Side-chain swaps in a nanobody designed against SdhE

The target was the FAD assembly factor SdhE from Rhodospirillales.

Target sequence: MAESLDIRRKRLKLLSHQRGMLETSLLLRAFAERFLPDLNADGLDRYEAVVDALDNDLMDWIVGKTPPPAHIDPGIIEIIKNIRNET

Starting nanobody, numbered sequentially along the chain: QVKLEESGGGLVQAGGSLRLSCAASGSSLIVFDVGWFRQAPGKEREFVADISLGDDSTYYADSVKGRFTIYRDNYKNTVYLQMNSLKPEDTAVYYCNADNPLFSHPYWGQGTQVTVSS

Predicted complex (target, then binder):
Amino acid sequence: MAESLDIRRKRLKLLSHQRGMLETSLLLRAFAERFLPDLNADGLDRYEAVVDALDNDLMDWIVGKTPPPAHIDPGIIEIIKNIRNET
Amino acid sequence: QVKLEESGGGLVQAGGSLRLSCAASGSSLIVFDVGWFRQAPGKEREFVADISLGDDSTYYADSVKGRFTIYRDNYKNTVYLQMNSLKPEDTAVYYCNADNPLFSHPYWGQGTQVTVSS
């Protein structure tokens, strides 16, 4: 519980870059650059759950093939969908 | 970094109409609650109108109900405030606000002046 929000943001930024799938890596890198500095602690909790997901599951949620499960915040997924639609 | 730019303010006679625009860059506004607030000189910033993310539910301060309408145009990434039947009491700087409960703070525009005479 001693991790500062700044350290947590840096860790999540690093993890956002360390994806095995190119598209999820590009999407999470963009999210991290644009929004991580502005998320509060609850927002960081919800983003971390997304970072912990498998790439295939994440893509299924983003493209709308399956709804995200209860532990995955649909608001975070919607932001990622909007990043994808810009590219 | 979401950036908001208000426009459409100006000088208008009582009973007239104006439409304010809040255009966004850096993110789509569909992922935010977007609202209008206003501040007259020497007064606190007060709520005017809001349109909710997701379902576009709208809320209005009692003082503007029936006269003002907030709506979104996702194609233009812009939120509008249509202001009808303007009164001198509506004179203020109007600010656009984009907020999401997962964020540390809302994003604010620079404001646009509305002045209602006589």
């Amino acid at each position: 519980m001693a991790e500062s929000l700044d350290i947590r943001r840096k860790r999540l930024k690093l993890l956002s870059h360390q994806r095995g799938m190119l598209e999820t890596s590009l999407l999470l890198r963009a999210f991290a650059e644009r929004f991580l500095p502005d998320l509060n602690a609850d927002g960081l909790d919800r983003y971390e759950a997304v970072v912990d997901a498998l790439d295939n599951d994440l893509m299924d949620w983003i493209v709308g093939k399956t709804p995200p499960p209860a532990h995955i915040d649909p608001g975070i997924i919607e932001i990622i969908k909007n990043i994808r639609n810009e590219t | 970094q979401v950036k908001l730019e208000e426009s459409g303010g100006g000088l208008v006679q009582a009973g007239g109409s104006l439409r304010l625009s809040c255009a966004a860059s850096g993110s789509s506004l569909i992922v935010f609650d977007v609202g209008w607030f206003r501040q007259a000189p020497g007064k606190e910033r007060e709520f005017v109108a809001d349109i909710s993310l997701g379902d576009d539910s709208t809320y209005y301060a009692d003082s503007v109900k029936g006269r003002f309408t907030i709506y979104r145009d996702n194609y233009k990434n812009t939120v509008y405030l249509q202001m009808n039947s303007l009164k001198p009491e509506d004179t203020a700087v109007y600010y656009c606000n984009a907020d999401n409960p997962l964020f540390s703070h809302p994003y604010w525009g620079q404001g646009t002046q509305v002045t209602v005479s006589s």

All structures and binding outcomes described here were computed from models of the complex, and none was measured.

The first variant carried S27I, in the nanobody's CDR1 loop, where Ser27 lay against the target's Phe35. Scoring the swap suggested better binding than the starting design. Ile27 touched the same ring, and a branched hydrocarbon probably suited that aromatic surface better than a small polar serine. Elsewhere, the binder's Val31 gained contact with the target's Gly75, while its Leu102 lost contact with the target's Ile76 and its Ser104 lost side-chain hydrogen bonds to the backbone of the target's Asp38 and Leu39. S27I was kept, and this variant became the reference, the best design so far and the base for further swaps.

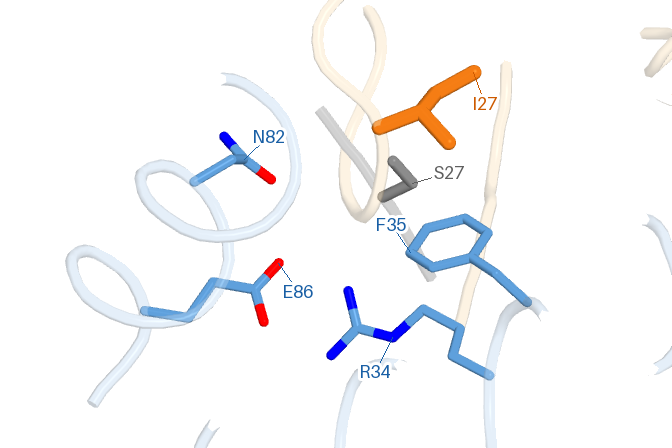
S27I beside the target's Arg34, Phe35, Asn82 and Glu86, with the old side chain in gray, the new one in orange and target residues in blue. Only one of the repeated predictions is pictured each time, with dashes for its possible hydrogen bonds; some don't hold up in repeat predictions, and the text doesn't count them.

The next variant, V31P/F103I, altered two loops. Val31 in CDR1 had touched Gly75, Glu78 and Ile79 on a target helix, and Phe103 in CDR3 had nestled among the target's Phe35, Asp38, Leu39 and Ile79. With both swaps made, the nanobody was predicted to bind far worse. The model could not place it on the target with confidence, so there were no new contacts to interpret. Proline might have distorted CDR1, or isoleucine might have filled the space of the ring poorly, but this variant could not separate the two effects. Neither swap was kept.

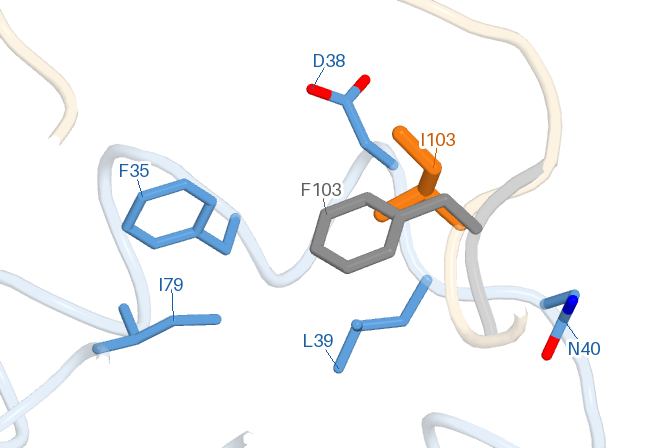
F103I with the target's Phe35, Asp38, Leu39, Asn40 and Ile79.

Y107D changed a CDR3 tyrosine that both hydrogen-bonded to the target's Asp38 and rested against it. The calculations indicated that this swap would severely compromise binding, and they gave no reliable arrangement of the two proteins. The chemistry offered a likely reason. Tyrosine has a long reach and a hydroxyl that can donate a hydrogen bond to a carboxylate. Aspartate is short, normally cannot donate one, and would bring its own negative charge toward that of Asp38. Tyr107 stayed.

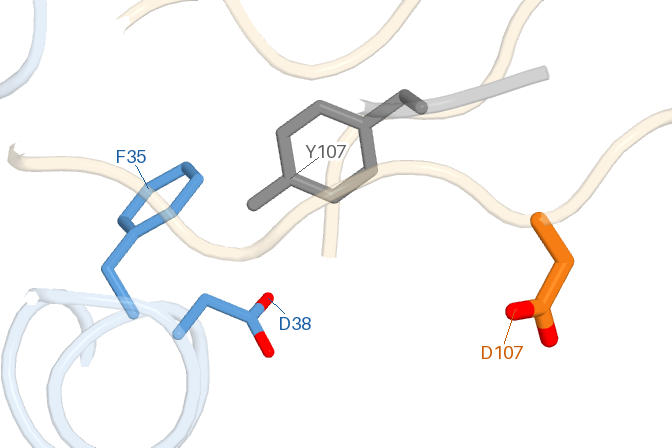
Y107D, laid onto the earlier design's pose, with the target's Phe35 and Asp38.

F103L changed only the binder's Phe103, the ring surrounded by the target's Phe35, Asp38, Leu39 and Ile79. Set against the reference, this variant was far inferior in predicted binding. Its position on the target was too uncertain to read contacts from. Leucine is hydrophobic too, so greasiness alone was apparently insufficient here, and the site probably called for the size and flat face of phenylalanine. The swap was dropped.

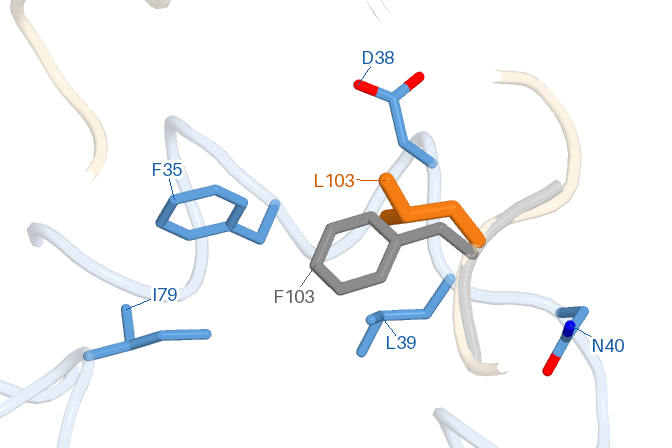
F103L among the target's Phe35, Asp38, Leu39, Asn40 and Ile79.

Back in CDR1, I30S replaced an isoleucine that leaned on the target's Glu78. The computed result suggested essentially unchanged binding. Ser30 only grazed Glu78, so most of that contact had gone at no apparent cost. A hydrocarbon brushing a charged surface residue may have contributed little in the first place, a reminder that a residue can touch the target without doing much to hold it. With no gain to carry forward, the reference retained Ile30.

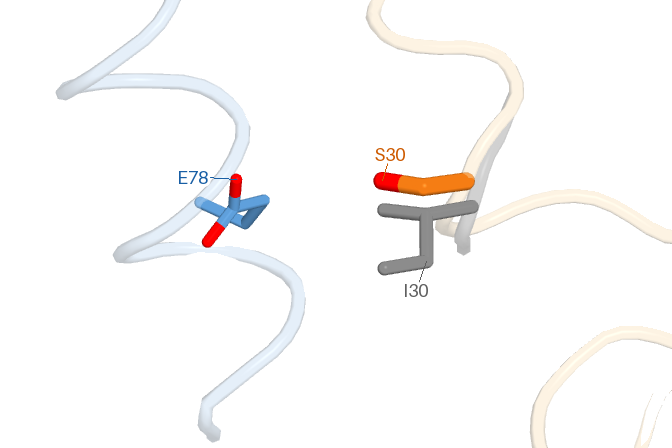
I30S next to the target's Glu78.

H105G removed the side chain of a CDR3 histidine that had no consistent contact with the target. With glycine there, the nanobody was expected to bind far worse. Gly105 made no consistent contact either, and the differences appeared in CDR1. The binder's Gly26 lost its backbone hydrogen bond to the target's Arg34, Val31 lost the target's Gly75, and Ile30 traded the target's Glu78 for Asn82. The effect was presumably indirect. Histidine may have helped support the loops, or glycine may have made CDR3 too flexible. His105 was retained.

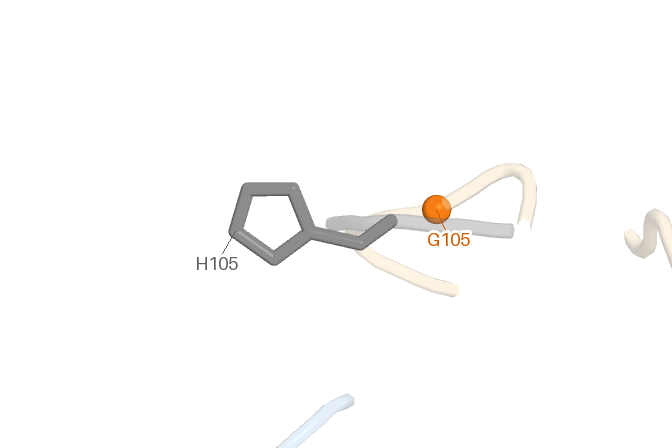
H105G, with no target residue close enough to be drawn.

F103M put methionine in place of the binder's ring that met the target's Phe35, Asp38, Leu39 and Ile79. If this swap were made, the model indicated, binding would probably be badly impaired. No trustworthy placement of the nanobody emerged. Methionine is long, nonpolar and adaptable, yet it did not stand in for phenylalanine any more than leucine had. That strengthened the inference that this site preferred a broad, rigid aromatic group, and Phe103 stayed.

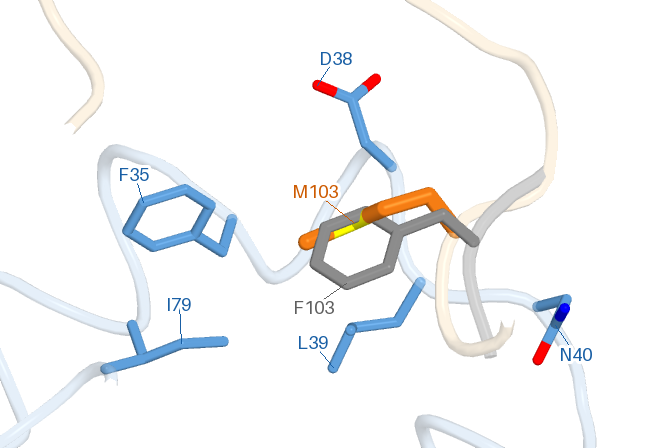
F103M with the target's Phe35, Asp38, Leu39, Asn40 and Ile79 around it.

S52R/L53S changed two neighbors in CDR2, neither of which had lasting contact with the target. Compared with the reference, the variant's predicted binding was superior. Arg52 and Ser53 also stayed clear of the target, and the only new contact was in CDR3, where Leu102 again reached the target's Ile76. The contacts did not explain how changes in CDR2 had helped, and neither swap could be credited alone. Both were carried forward in the new reference.

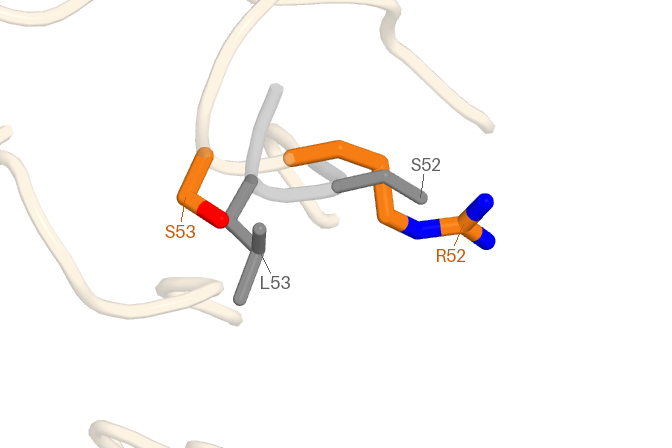
S52R/L53S, with no target residue near enough to appear.

V31L lengthened the CDR1 side chain that sat against the target's Gly75, Glu78 and Ile79. Evaluation of the swap suggested poorer binding. Of those three partners, Leu31 kept only Glu78. Nearby, the binder's Ser28 lost contact with the target's Asn82, and its Ile30 lost Glu78. A larger side chain had therefore touched less of the target. Compact valine probably fitted close to the helix, where Gly75 has no side chain in the way, whereas leucine may have nudged the loop outward. Val31 was kept.

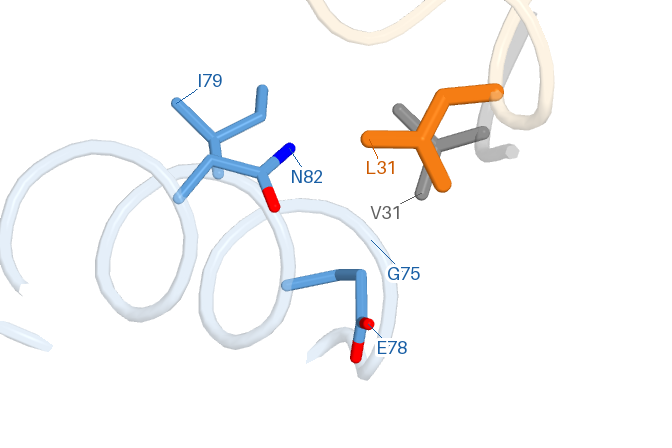
V31L facing the target's Gly75, Glu78, Ile79 and Asn82.

S104N altered a CDR3 serine whose backbone was hydrogen-bonded to the backbone of the target's Asp38. With asparagine in its place, the nanobody was predicted to bind worse. Asn104 preserved that bond, added a side-chain hydrogen bond to the Asp38 backbone and touched the target's Asn40. Meanwhile the binder's Leu102 lost the target's Ile76. Making room for the larger side chain may have shifted CDR3 enough to outweigh the extra polar contacts. The reference kept Ser104.

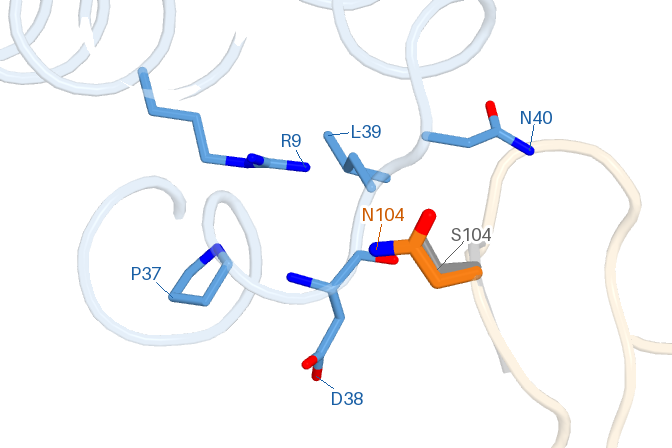
S104N near the target's Arg9, Pro37, Asp38, Leu39 and Asn40.

G26T added a side chain in CDR1, where the backbone of Gly26 hydrogen-bonded to the target's Arg34. The model indicated that binding would probably be weakened. Thr26 kept the hydrogen bond and also lay against Arg34, so the contacts did not account for the decline. One possibility was strain, since glycine can adopt backbone angles that are costly for a residue like threonine, which branches close to the main chain. The swap was not adopted.

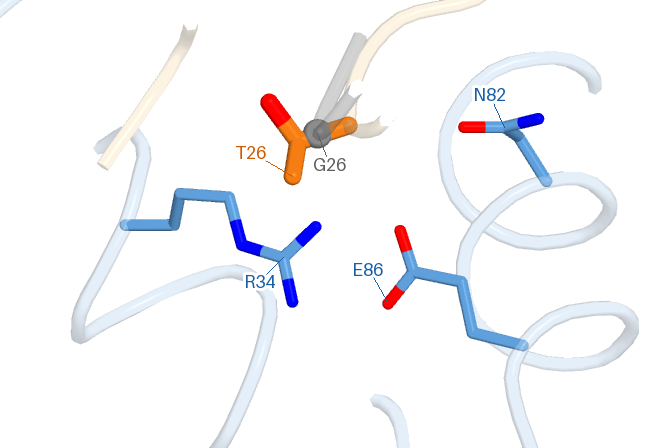
G26T with the target's Arg34, Asn82 and Glu86.

V31S/L102H made two hydrophobic binder positions more polar. Val31 had contacted the target's Gly75, Glu78 and Ile79. Leu102 in CDR3 had formed a main-chain hydrogen bond with the backbone of the target's Asn40, while its side chain lay among Asp42, Gly43, Arg46 and Ile76. Against the reference, the variant's computed binding was far inferior, and the model did not settle on a credible complex. Either swap could have removed useful nonpolar packing, but their shares of the loss could not be assigned. Both were discarded.

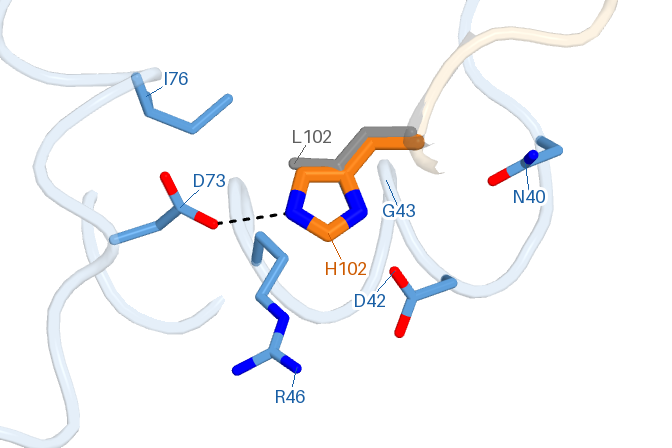
L102H among the target's Asn40, Asp42, Gly43, Arg46, Asp73 and Ile76.

F103L was then tried again, now with Arg52 and Ser53 present. In this reference, Phe103 touched the target's Phe35, Asp38, Leu39 and Ile79, and its backbone hydrogen-bonded to Asn40. Scoring suggested far poorer binding. This time the contacts could be read: Leu103 kept the Asn40 bond and touched Asp38, but lost Phe35, Leu39 and Ile79. Those were all of the ring's hydrophobic partners, which supported the idea that phenylalanine spanned a pocket that leucine could not fill. Phe103 again remained.

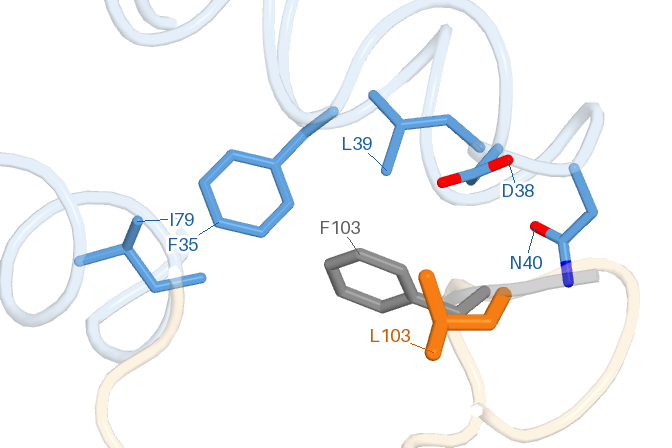
F103L in the Arg52/Ser53 background, with the target's Phe35, Asp38, Leu39, Asn40 and Ile79.

V31R placed a long, positively charged side chain where the binder's valine met the target's Gly75, Glu78 and Ile79. With this swap, the nanobody was expected to bind far worse. Arg31 touched the target's Pro74 and Gly75 and lost both Glu78 and Ile79, forming no salt bridge despite the nearby glutamate. Like leucine, arginine was probably too long for the close fit that valine achieved, and its charge suited the hydrophobic Ile79 poorly. Val31 stayed in the reference.

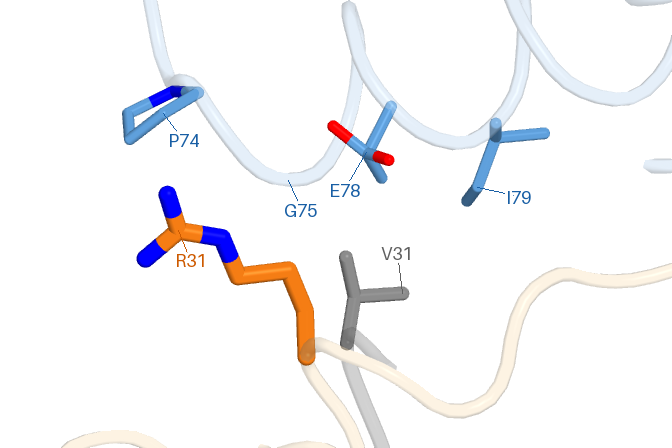
V31R beside the target's Pro74, Gly75, Glu78 and Ile79.

S28P changed a CDR1 serine whose only partner was the target's Asn82. The calculations indicated that this swap would greatly improve binding. Pro28 kept Asn82 and also reached Glu78 and Ile79, on the preceding turn of the same target helix. Its ring probably supplied a compact nonpolar surface for that patch, and by restricting the backbone it may also have held CDR1 in a shape suited to the target. The variant became the reference.

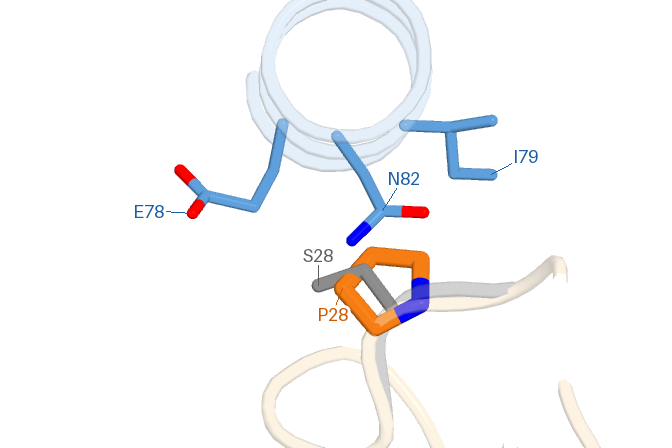
S28P against the target's Glu78, Ile79 and Asn82.

P28T replaced that proline, and its contacts with the target's Glu78, Ile79 and Asn82, with threonine. Set against the reference, the variant was inferior in predicted binding. Thr28 still touched Ile79 and Asn82 but lost Glu78, and the binder's framework residue Val2 lost contact with the target's Phe35. Threonine's methyl group may have reproduced some of the packing, but like serine it lacked the ring that fixes the backbone. Pro28 was retained.

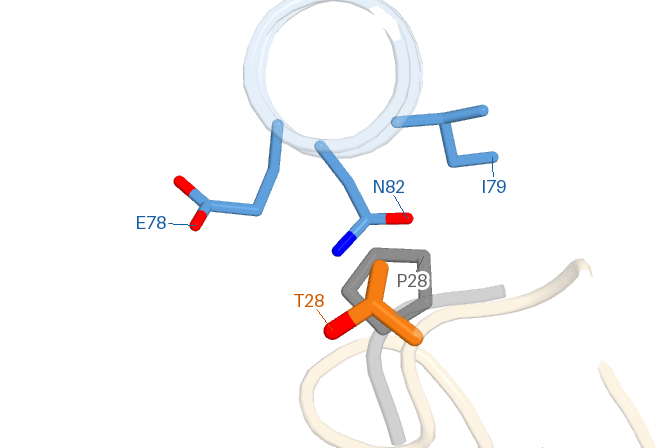
P28T with the target's Glu78, Ile79 and Asn82.

The best design overall carried S27I/S28P/S52R/L53S. It was predicted to bind far better than the starting nanobody, and its interface was modelled with confidence.

Final sequence: QVKLEESGGGLVQAGGSLRLSCAASGIPLIVFDVGWFRQAPGKEREFVADIRSGDDSTYYADSVKGRFTIYRDNYKNTVYLQMNSLKPEDTAVYYCNADNPLFSHPYWGQGTQVTVSS

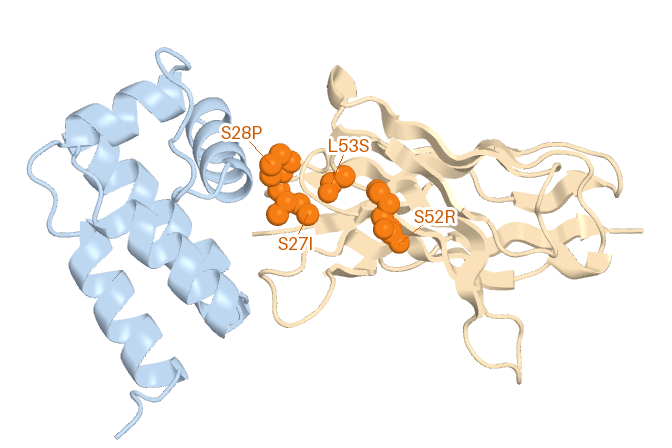
The whole final complex, with the target in pale blue, the binder in pale orange and the side chains that differ from the start as orange spheres.

For this target, the predictions favored an interface carried by CDR3 and CDR1. In CDR3, they favored phenylalanine at binder position 103, bridging the target's Phe35, Leu39 and Ile79, and tyrosine at 107, hydrogen-bonded to Asp38. Backbone hydrogen bonds from binder residues 101 to 104 tied the loop to the target's Asn40 and Asp38, with serine preferred over asparagine at 104. Leu102 lay against the target's Gly43, Arg46 and Ile76, although its contribution was never tested alone.

In CDR1, the predictions favored glycine at 26, hydrophobic isoleucine at 27 against the target's Phe35, and compact nonpolar residues facing its Glu78 and Ile79, namely proline at 28 and valine at 31. Position 30 tolerated serine. Away from the interface, His105 and the Arg52/Ser53 pair were favored for reasons the contacts left unclear. The changes to avoid, by these predictions, were nonaromatic substitutes at 103, aspartate at 107 facing the target's Asp38, longer side chains at 31, glycine at 105, and the added bulk tried at 26 and 104, even though it brought extra contacts.